A minibinder for a neomenthol dehydrogenase-like protein

The target is the (+)-neomenthol dehydrogenase-like protein of Rhodamnia argentea.

Target sequence: MQEQDVTKANWSEIFMPSYEAAAAGIDTNYYEAKRMVEAHIGLLQRSDSPRIVNVSSVIGKLQYVSSEWAKGVLSDIENLTPEKVDEVVNVFLEDFKNGSSAATPAYIMSKAALNAYTRILASKFPGFCINCVCPGSVRTDINNHRGILSAEEGAESPVELALLPNGGLTGCFFIRKEKSQF

Starting binder sequence: MSINVRDLDLTPEERRALLKEQVTAAFAEAERRARNGDIPPDPDPDADPAAVFSLTIFVRLPRRR

This is the structural model for those sequences.
């Protein structure tokens, strides 16, 4: 009973129960990437064949976003702006803070936002090759070495996308080396 | 984190190898941060490690001939 309560009942509370943890995860996975792009965009615009590759995850696919409003905003490529992605993220965090049960884990929202941002960038800079990729299930200490791929094998797909020929695919999501749906 | 590669004096093979090395090292760094609690852990221990860190790669290639 006591051991069962510790191992099963507390996992969600221990690993990602708080607003502060959810906000930190979104800052790391979405806002940090946005800041890095903003810091580099001037240099990229002055170069002949720039590439941006955002390392994302299959869990960031829109099918895992439970809020129909958020899914609708992030799917509406024609009207999507960074401000709208920020709004989706902020509404998610407010719902989390107010004790509303968030059906979507924060890390899913963070990667969905990163994917949406990648699409915005590709639309704004059509001469660049700008994509995002899930590198596959990489064997690491975090997943108790349950991944299939070594770190070196996991690096293959981001490297390939970063080195696409000029005029290659842009605005796409990849799972390893295969184009996938958002 | 970010990786920034400029192809000034590298052959295509050298550029690929450098980028491969840097991306591999970035995964190792993300893993170390997660172990030390610097990145919030995913509550599911089977979660994809890429879900808990940010890596953006910037490459500037020369004009092709």

All structures and binding changes below were predicted by computation, and none was checked by measurement.

Applied to the starting binder, L19G/P40A was predicted to be detrimental to binding. L19, in the binder's helix, had rested against target V159 and L163, whereas glycine only grazed V159. In the loop, A40 touched target A21 in place of M16, and the binder's first strand lost its contacts with target E32, M36 and H40. Losing a hydrophobic side chain probably hurt, though either substitution could have been responsible. The starting design remained the incumbent, the best design so far.

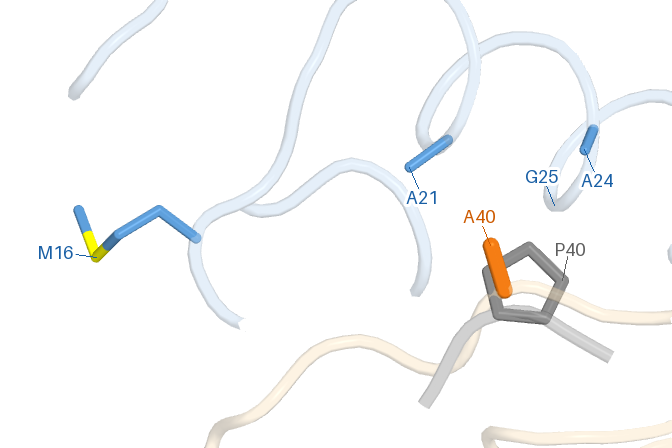
P40A near target M16 and A21, with the old side chain in gray, the new one in orange and target residues in blue. The close-ups each come from a single predicted structure, whose polar contacts are dashed; a bond that most other predictions lack is treated as absent in the text.

S2P/E31Q had essentially no effect on modelled binding and was not kept. Proline in the first strand retained contact with target M36 and added H40. In the helix, E31 had sat close to the like charge of target D141, and neutral glutamine instead hydrogen-bonded to the backbone of target R139. However, binder R35 lost its salt bridge to D141, which may have offset any relief.

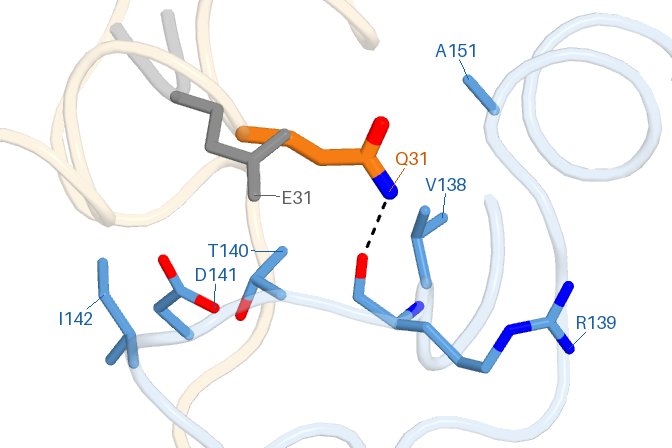
E31Q beside target R139, T140 and D141.

With F53Y/R63K, the complex was expected to form about as readily as before. Loop residue 53 hydrogen-bonded to target N29 and K111 through its backbone, which tyrosine did equally well. Near the C-terminus, K63 still touched target D48 but traded the salt bridge for a backbone hydrogen bond to target N166. The incumbent stayed.

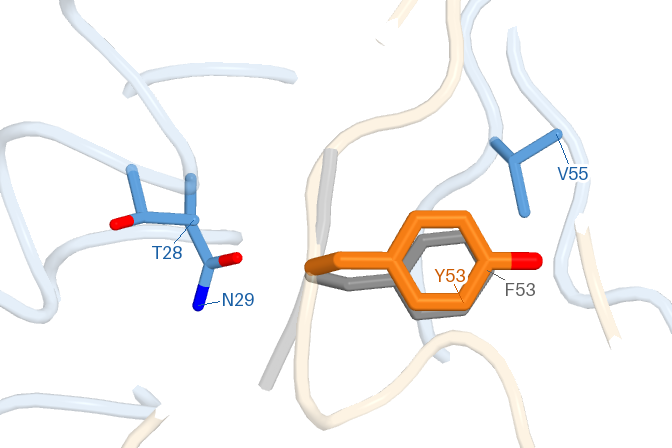
F53Y with target T28, N29 and V55.

F27W/R35K, both in the helix, was computed to be binding-neutral. Tryptophan covered the same target residues as phenylalanine, P135, G154 and A155, and also reached A151. Lysine preserved the salt bridge to target D141. The site apparently had room for a larger ring, but a few helix contacts slipped elsewhere, and the variant was set aside.

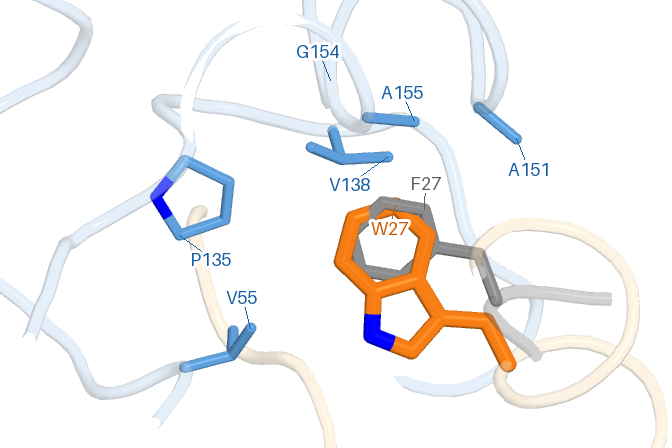
W27, introduced by F27W, against target P135, A151, G154 and A155.

E31I/A51S left the binder on par with the incumbent in the prediction. Isoleucine removed the negative charge near target D141 but found no stable contact of its own. In the loop, serine reproduced alanine's backbone hydrogen bond to target N29 and its contact with I59. Neither substitution was carried forward.

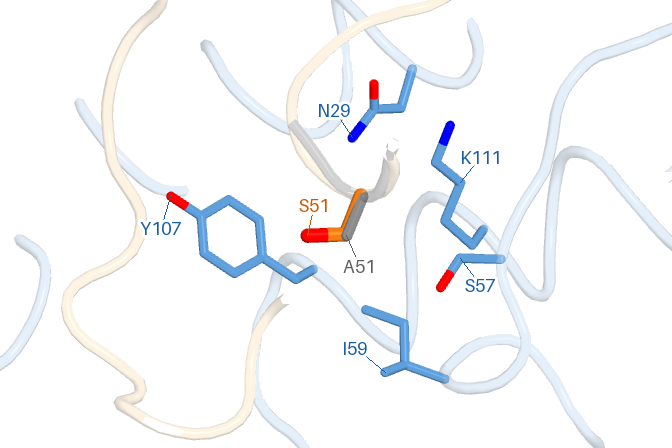
A51S among target N29, S57, I59 and Y107.

With F27Y/L61F in place, the binder was predicted to bind much the same. Tyrosine kept the ring's contacts, added target A151 and hydrogen-bonded to the backbone of target G154. Just past the binder's second strand, residue 61 shifted its backbone pairing from target S49 to D48. A new hydrogen bond need not pay, since a buried hydroxyl gives up bonds to water. The incumbent was unchanged.

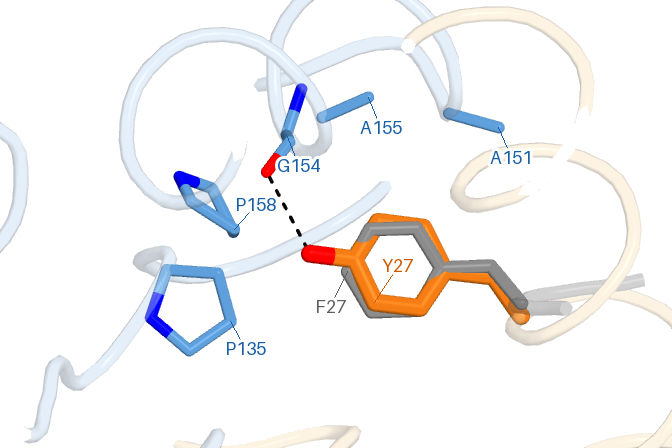
F27Y alongside target P135, A151, G154 and A155.

The loop substitutions P43A/A51E were predicted to be neutral and were dropped. A43 lost proline's contact with target F15 and only brushed Y107. E51 stayed against target I59 and hydrogen-bonded to S57, while the backbone bonds from binder residues 51 and 53 to target N29 disappeared. The loop seemed able to exchange one set of polar contacts for another.

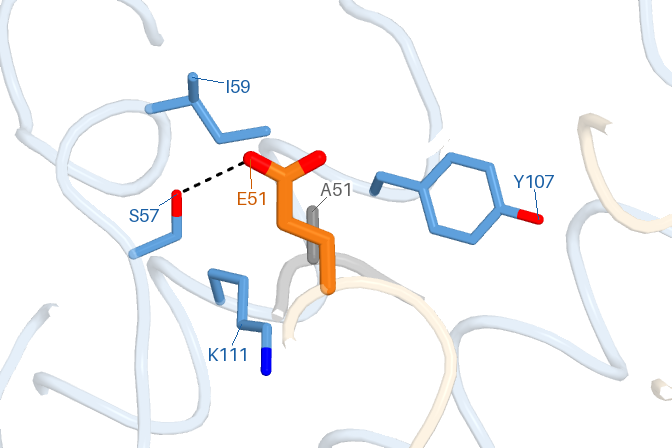
A51E next to target S57 and I59.

When introduced into the incumbent, R16E/S54F greatly impaired modelled binding. In the helix, glutamate kept arginine's contact with target L163 but lost V159. S54, in the second strand, had only skimmed target T28, N29, E32 and A33, and phenylalanine pressed against all but N29. A bulky ring may have crowded this spot, although the charge reversal at 16 could also have mattered. The variant was rejected.

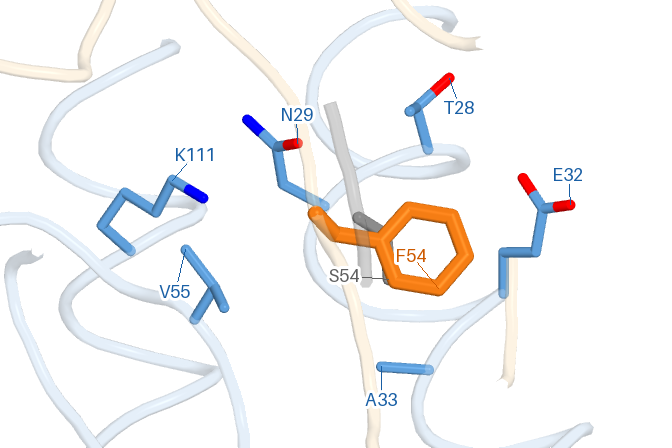
S54F facing target T28, E32 and A33.

With A50F/P62R, the complex was expected to form more readily. Loop residue A50 had touched target P135 and made a backbone hydrogen bond to K111, while F50 lay against target V138 instead. Residue 62 made only glancing contact before and after. Elsewhere, binder K20 gained a salt bridge to target E156, and binder A51 and F53 met target Y107 and V55. Burying the new ring was the likelier benefit, but it was never tested alone. This variant became the incumbent.

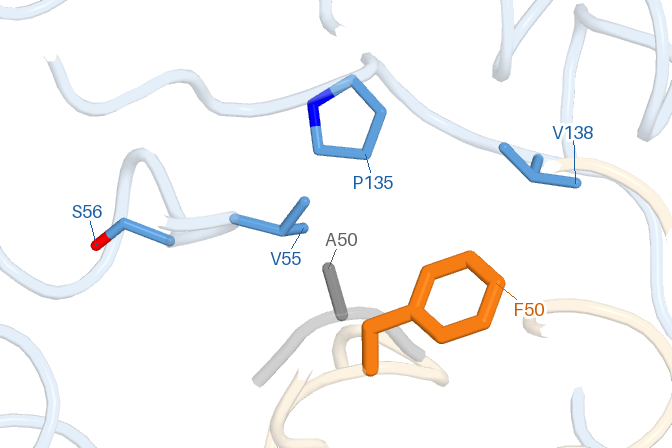
A50F near target P135 and V138.

Applied to this new incumbent, D42P/A51F was binding-neutral in the model. In the loop, P42 reached target I142, while its neighbor P43 lost target F15. F51 kept the backbone bond to target N29 and the contact with Y107, and added I59. The extra hydrophobic surface brought no evident gain, and the pair was not adopted.

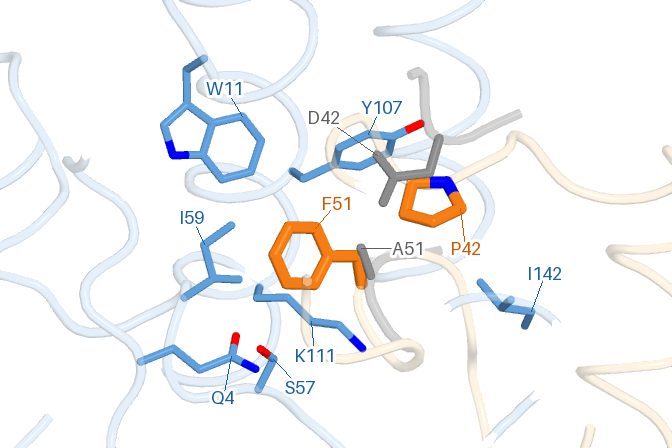
A51F and D42P, with target I59, Y107 and I142.

A47S/L55V made the binder neither superior nor inferior in the prediction, so the incumbent stood. Loop residue 47 went from no consistent contact to grazing target N143. In the second strand, valine preserved leucine's backbone pairing and side-chain contact with target V55. Valine favors strands, which may have helped make the shorter side chain acceptable.

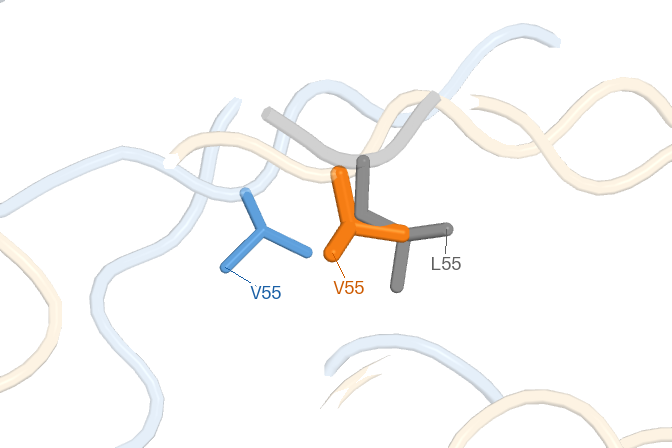
The binder's L55V substitution opposite target V55.

With D44R/A51G, the binder was expected to bind about as well as the incumbent. In the loop, R44 reached target W11 and I59, where aspartate had merely brushed F15. Glycine lost the contact with target Y107 yet held the bond to N29, which required no side chain. This pair was also left behind.

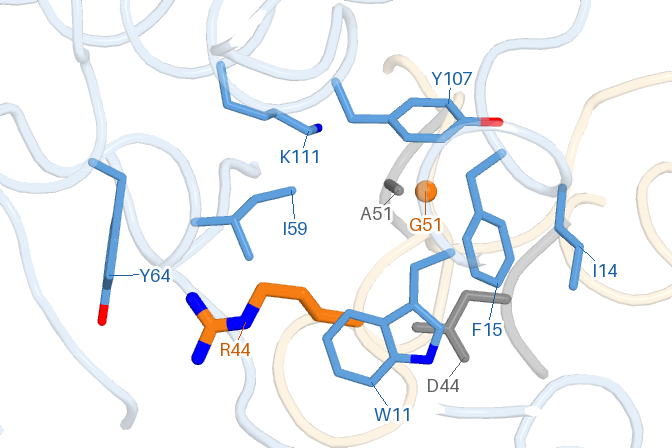
A51G and D44R, with target W11, I59 and Y107.

L19F/F58H was predicted to be strongly detrimental and was discarded. In the helix, F19 kept target V159 and L163 and added A162. F58, in the second strand, had nestled among target M36, V37, H40, L44 and I52. Histidine lost I52 and hydrogen-bonded to H40. A polar ring in this largely hydrophobic pocket probably cost more than the bond returned, though a poor fit of F19 could not be excluded.

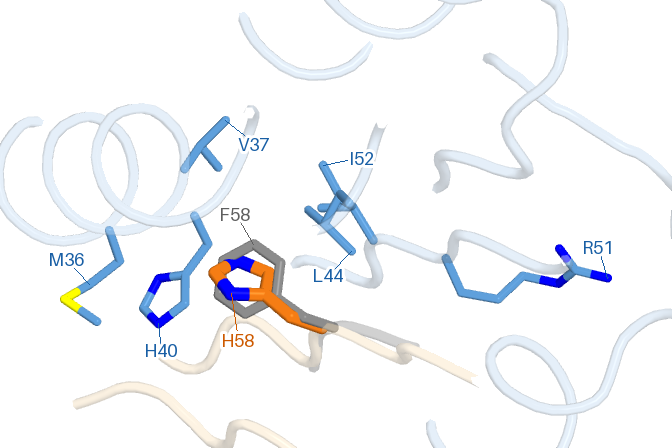
F58H among target M36, V37, H40, L44 and I52.

P43A/A51E, now introduced into the incumbent carrying F50 and R62, had no appreciable effect on predicted binding. Alanine gave up proline's contacts with target I14 and F15. This time E51 behaved like the alanine it replaced, bonding to target N29 through its backbone and touching Y107. Both loop positions appeared permissive, and the incumbent was retained.

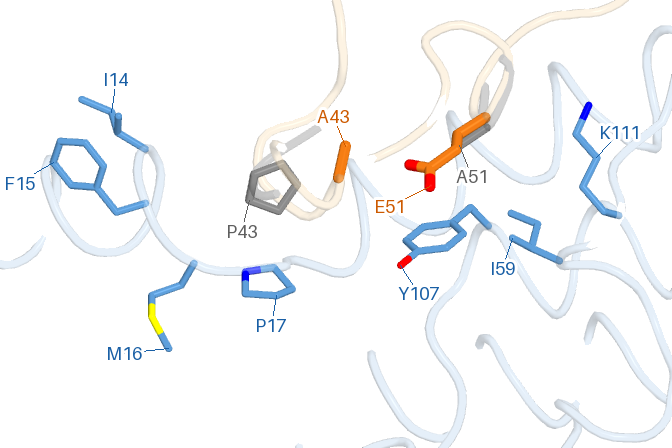
A51E and P43A, with target I14, F15 and Y107.

With K20E/A47Y, the complex was computed to form about as readily. In the helix, E20 kept target V159 but lost E152 and the salt bridge to E156. In the loop, Y47 made new contacts with target I59 and Y107. Either the two effects cancelled or both were small, and the variant was not taken forward.

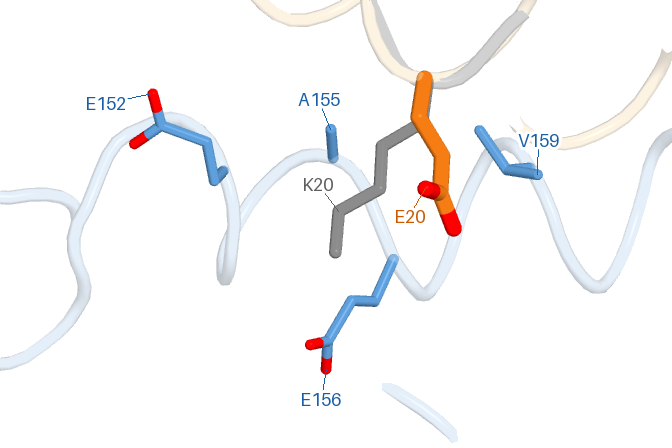
K20E near target E152, E156 and V159.

Applied to the incumbent, A51E/S54P was predicted to disfavor binding and was rejected. S54 had hydrogen-bonded to the backbone of target T28 and touched T28 and E32, but proline only rested on T28. Binder residues 51 and 53 both lost their bonds to target N29, with E51 bonding to Y107 instead. Because A51E had been tolerated in two other variants, suspicion fell on proline, which has neither a hydroxyl nor a backbone NH to donate.

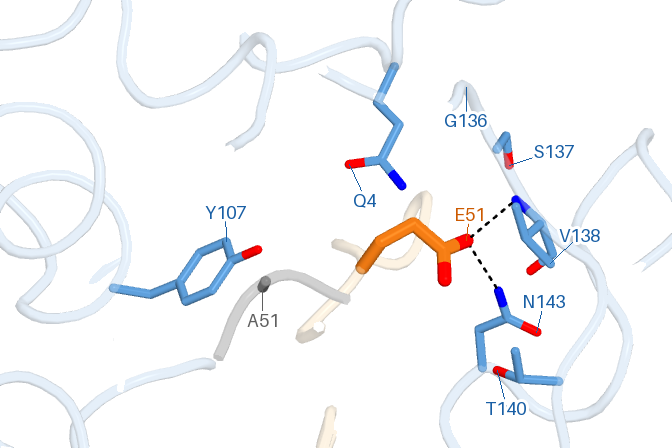
A51E near target Y107, with the old binder laid onto the new pose.

A28D/E31I, both in the helix, made the binder superior to the incumbent in the prediction and was kept. D28 only grazed target A151, where alanine had made no lasting contact. I31 still touched target T140, shedding both a hydrogen bond to the backbone of D141 and the like charge beside it. Binder F50 also gained target P135. Relief of repulsion may have helped, but earlier variants with E31Q or E31I had been neutral, so the contacts did not fully explain the gain.

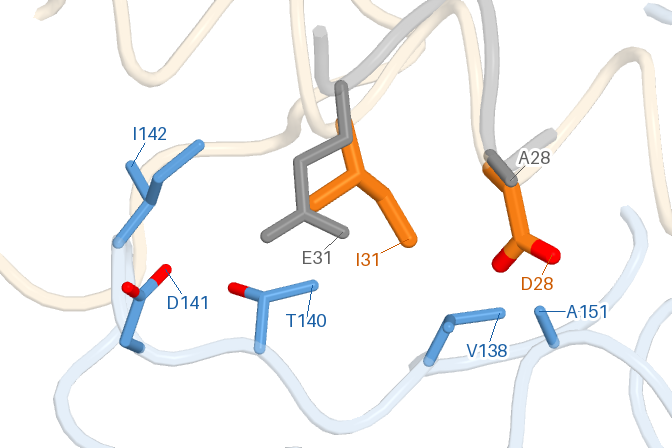
E31I and A28D, with target T140, D141 and A151.

This last variant was the best overall. It carried A28D/E31I/A50F/P62R and was predicted to bind far better than the starting design, with a confidently modelled interface.

Final binder sequence: MSINVRDLDLTPEERRALLKEQVTAAFDEAIRRARNGDIPPDPDPDADPFAVFSLTIFVRLRRRR

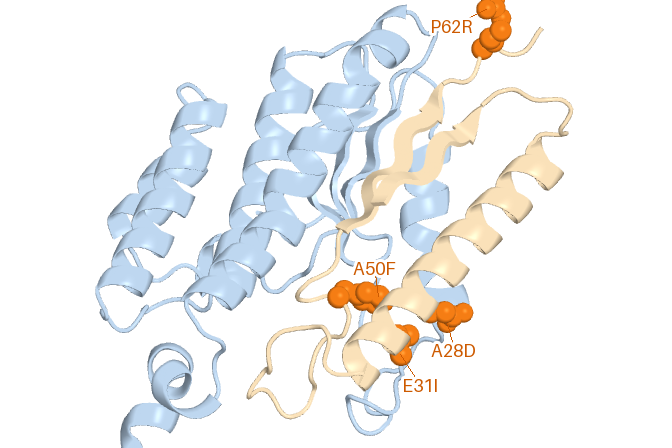
The whole final complex, with the target in pale blue, the binder in pale orange and side chains that differ from the start as orange spheres.

For this target, the predictions favored a binder strand whose residues 55, 57 and 59 paired with the backbone of target V55, V53 and R51, with F58 in the hydrophobic pocket around target V37, L44 and I52. On the helix they favored L19 against target V159 and L163, and an aromatic residue at 27 over target P135, G154 and A155. The loop was held by backbone bonds to target N29 and K111, with side chains at binder 43, 47 and 51 fairly free to vary. The improved designs placed F50 against target V138, together with R62, and then an uncharged I31 near target D141, together with D28.

The predictions argued against bulk or proline in place of binder S54, a polar ring at 58, and glycine or phenylalanine at 19, with some doubt also over R16E and P40A. Since every substitution was tried in a pair, these preferences remained inferences.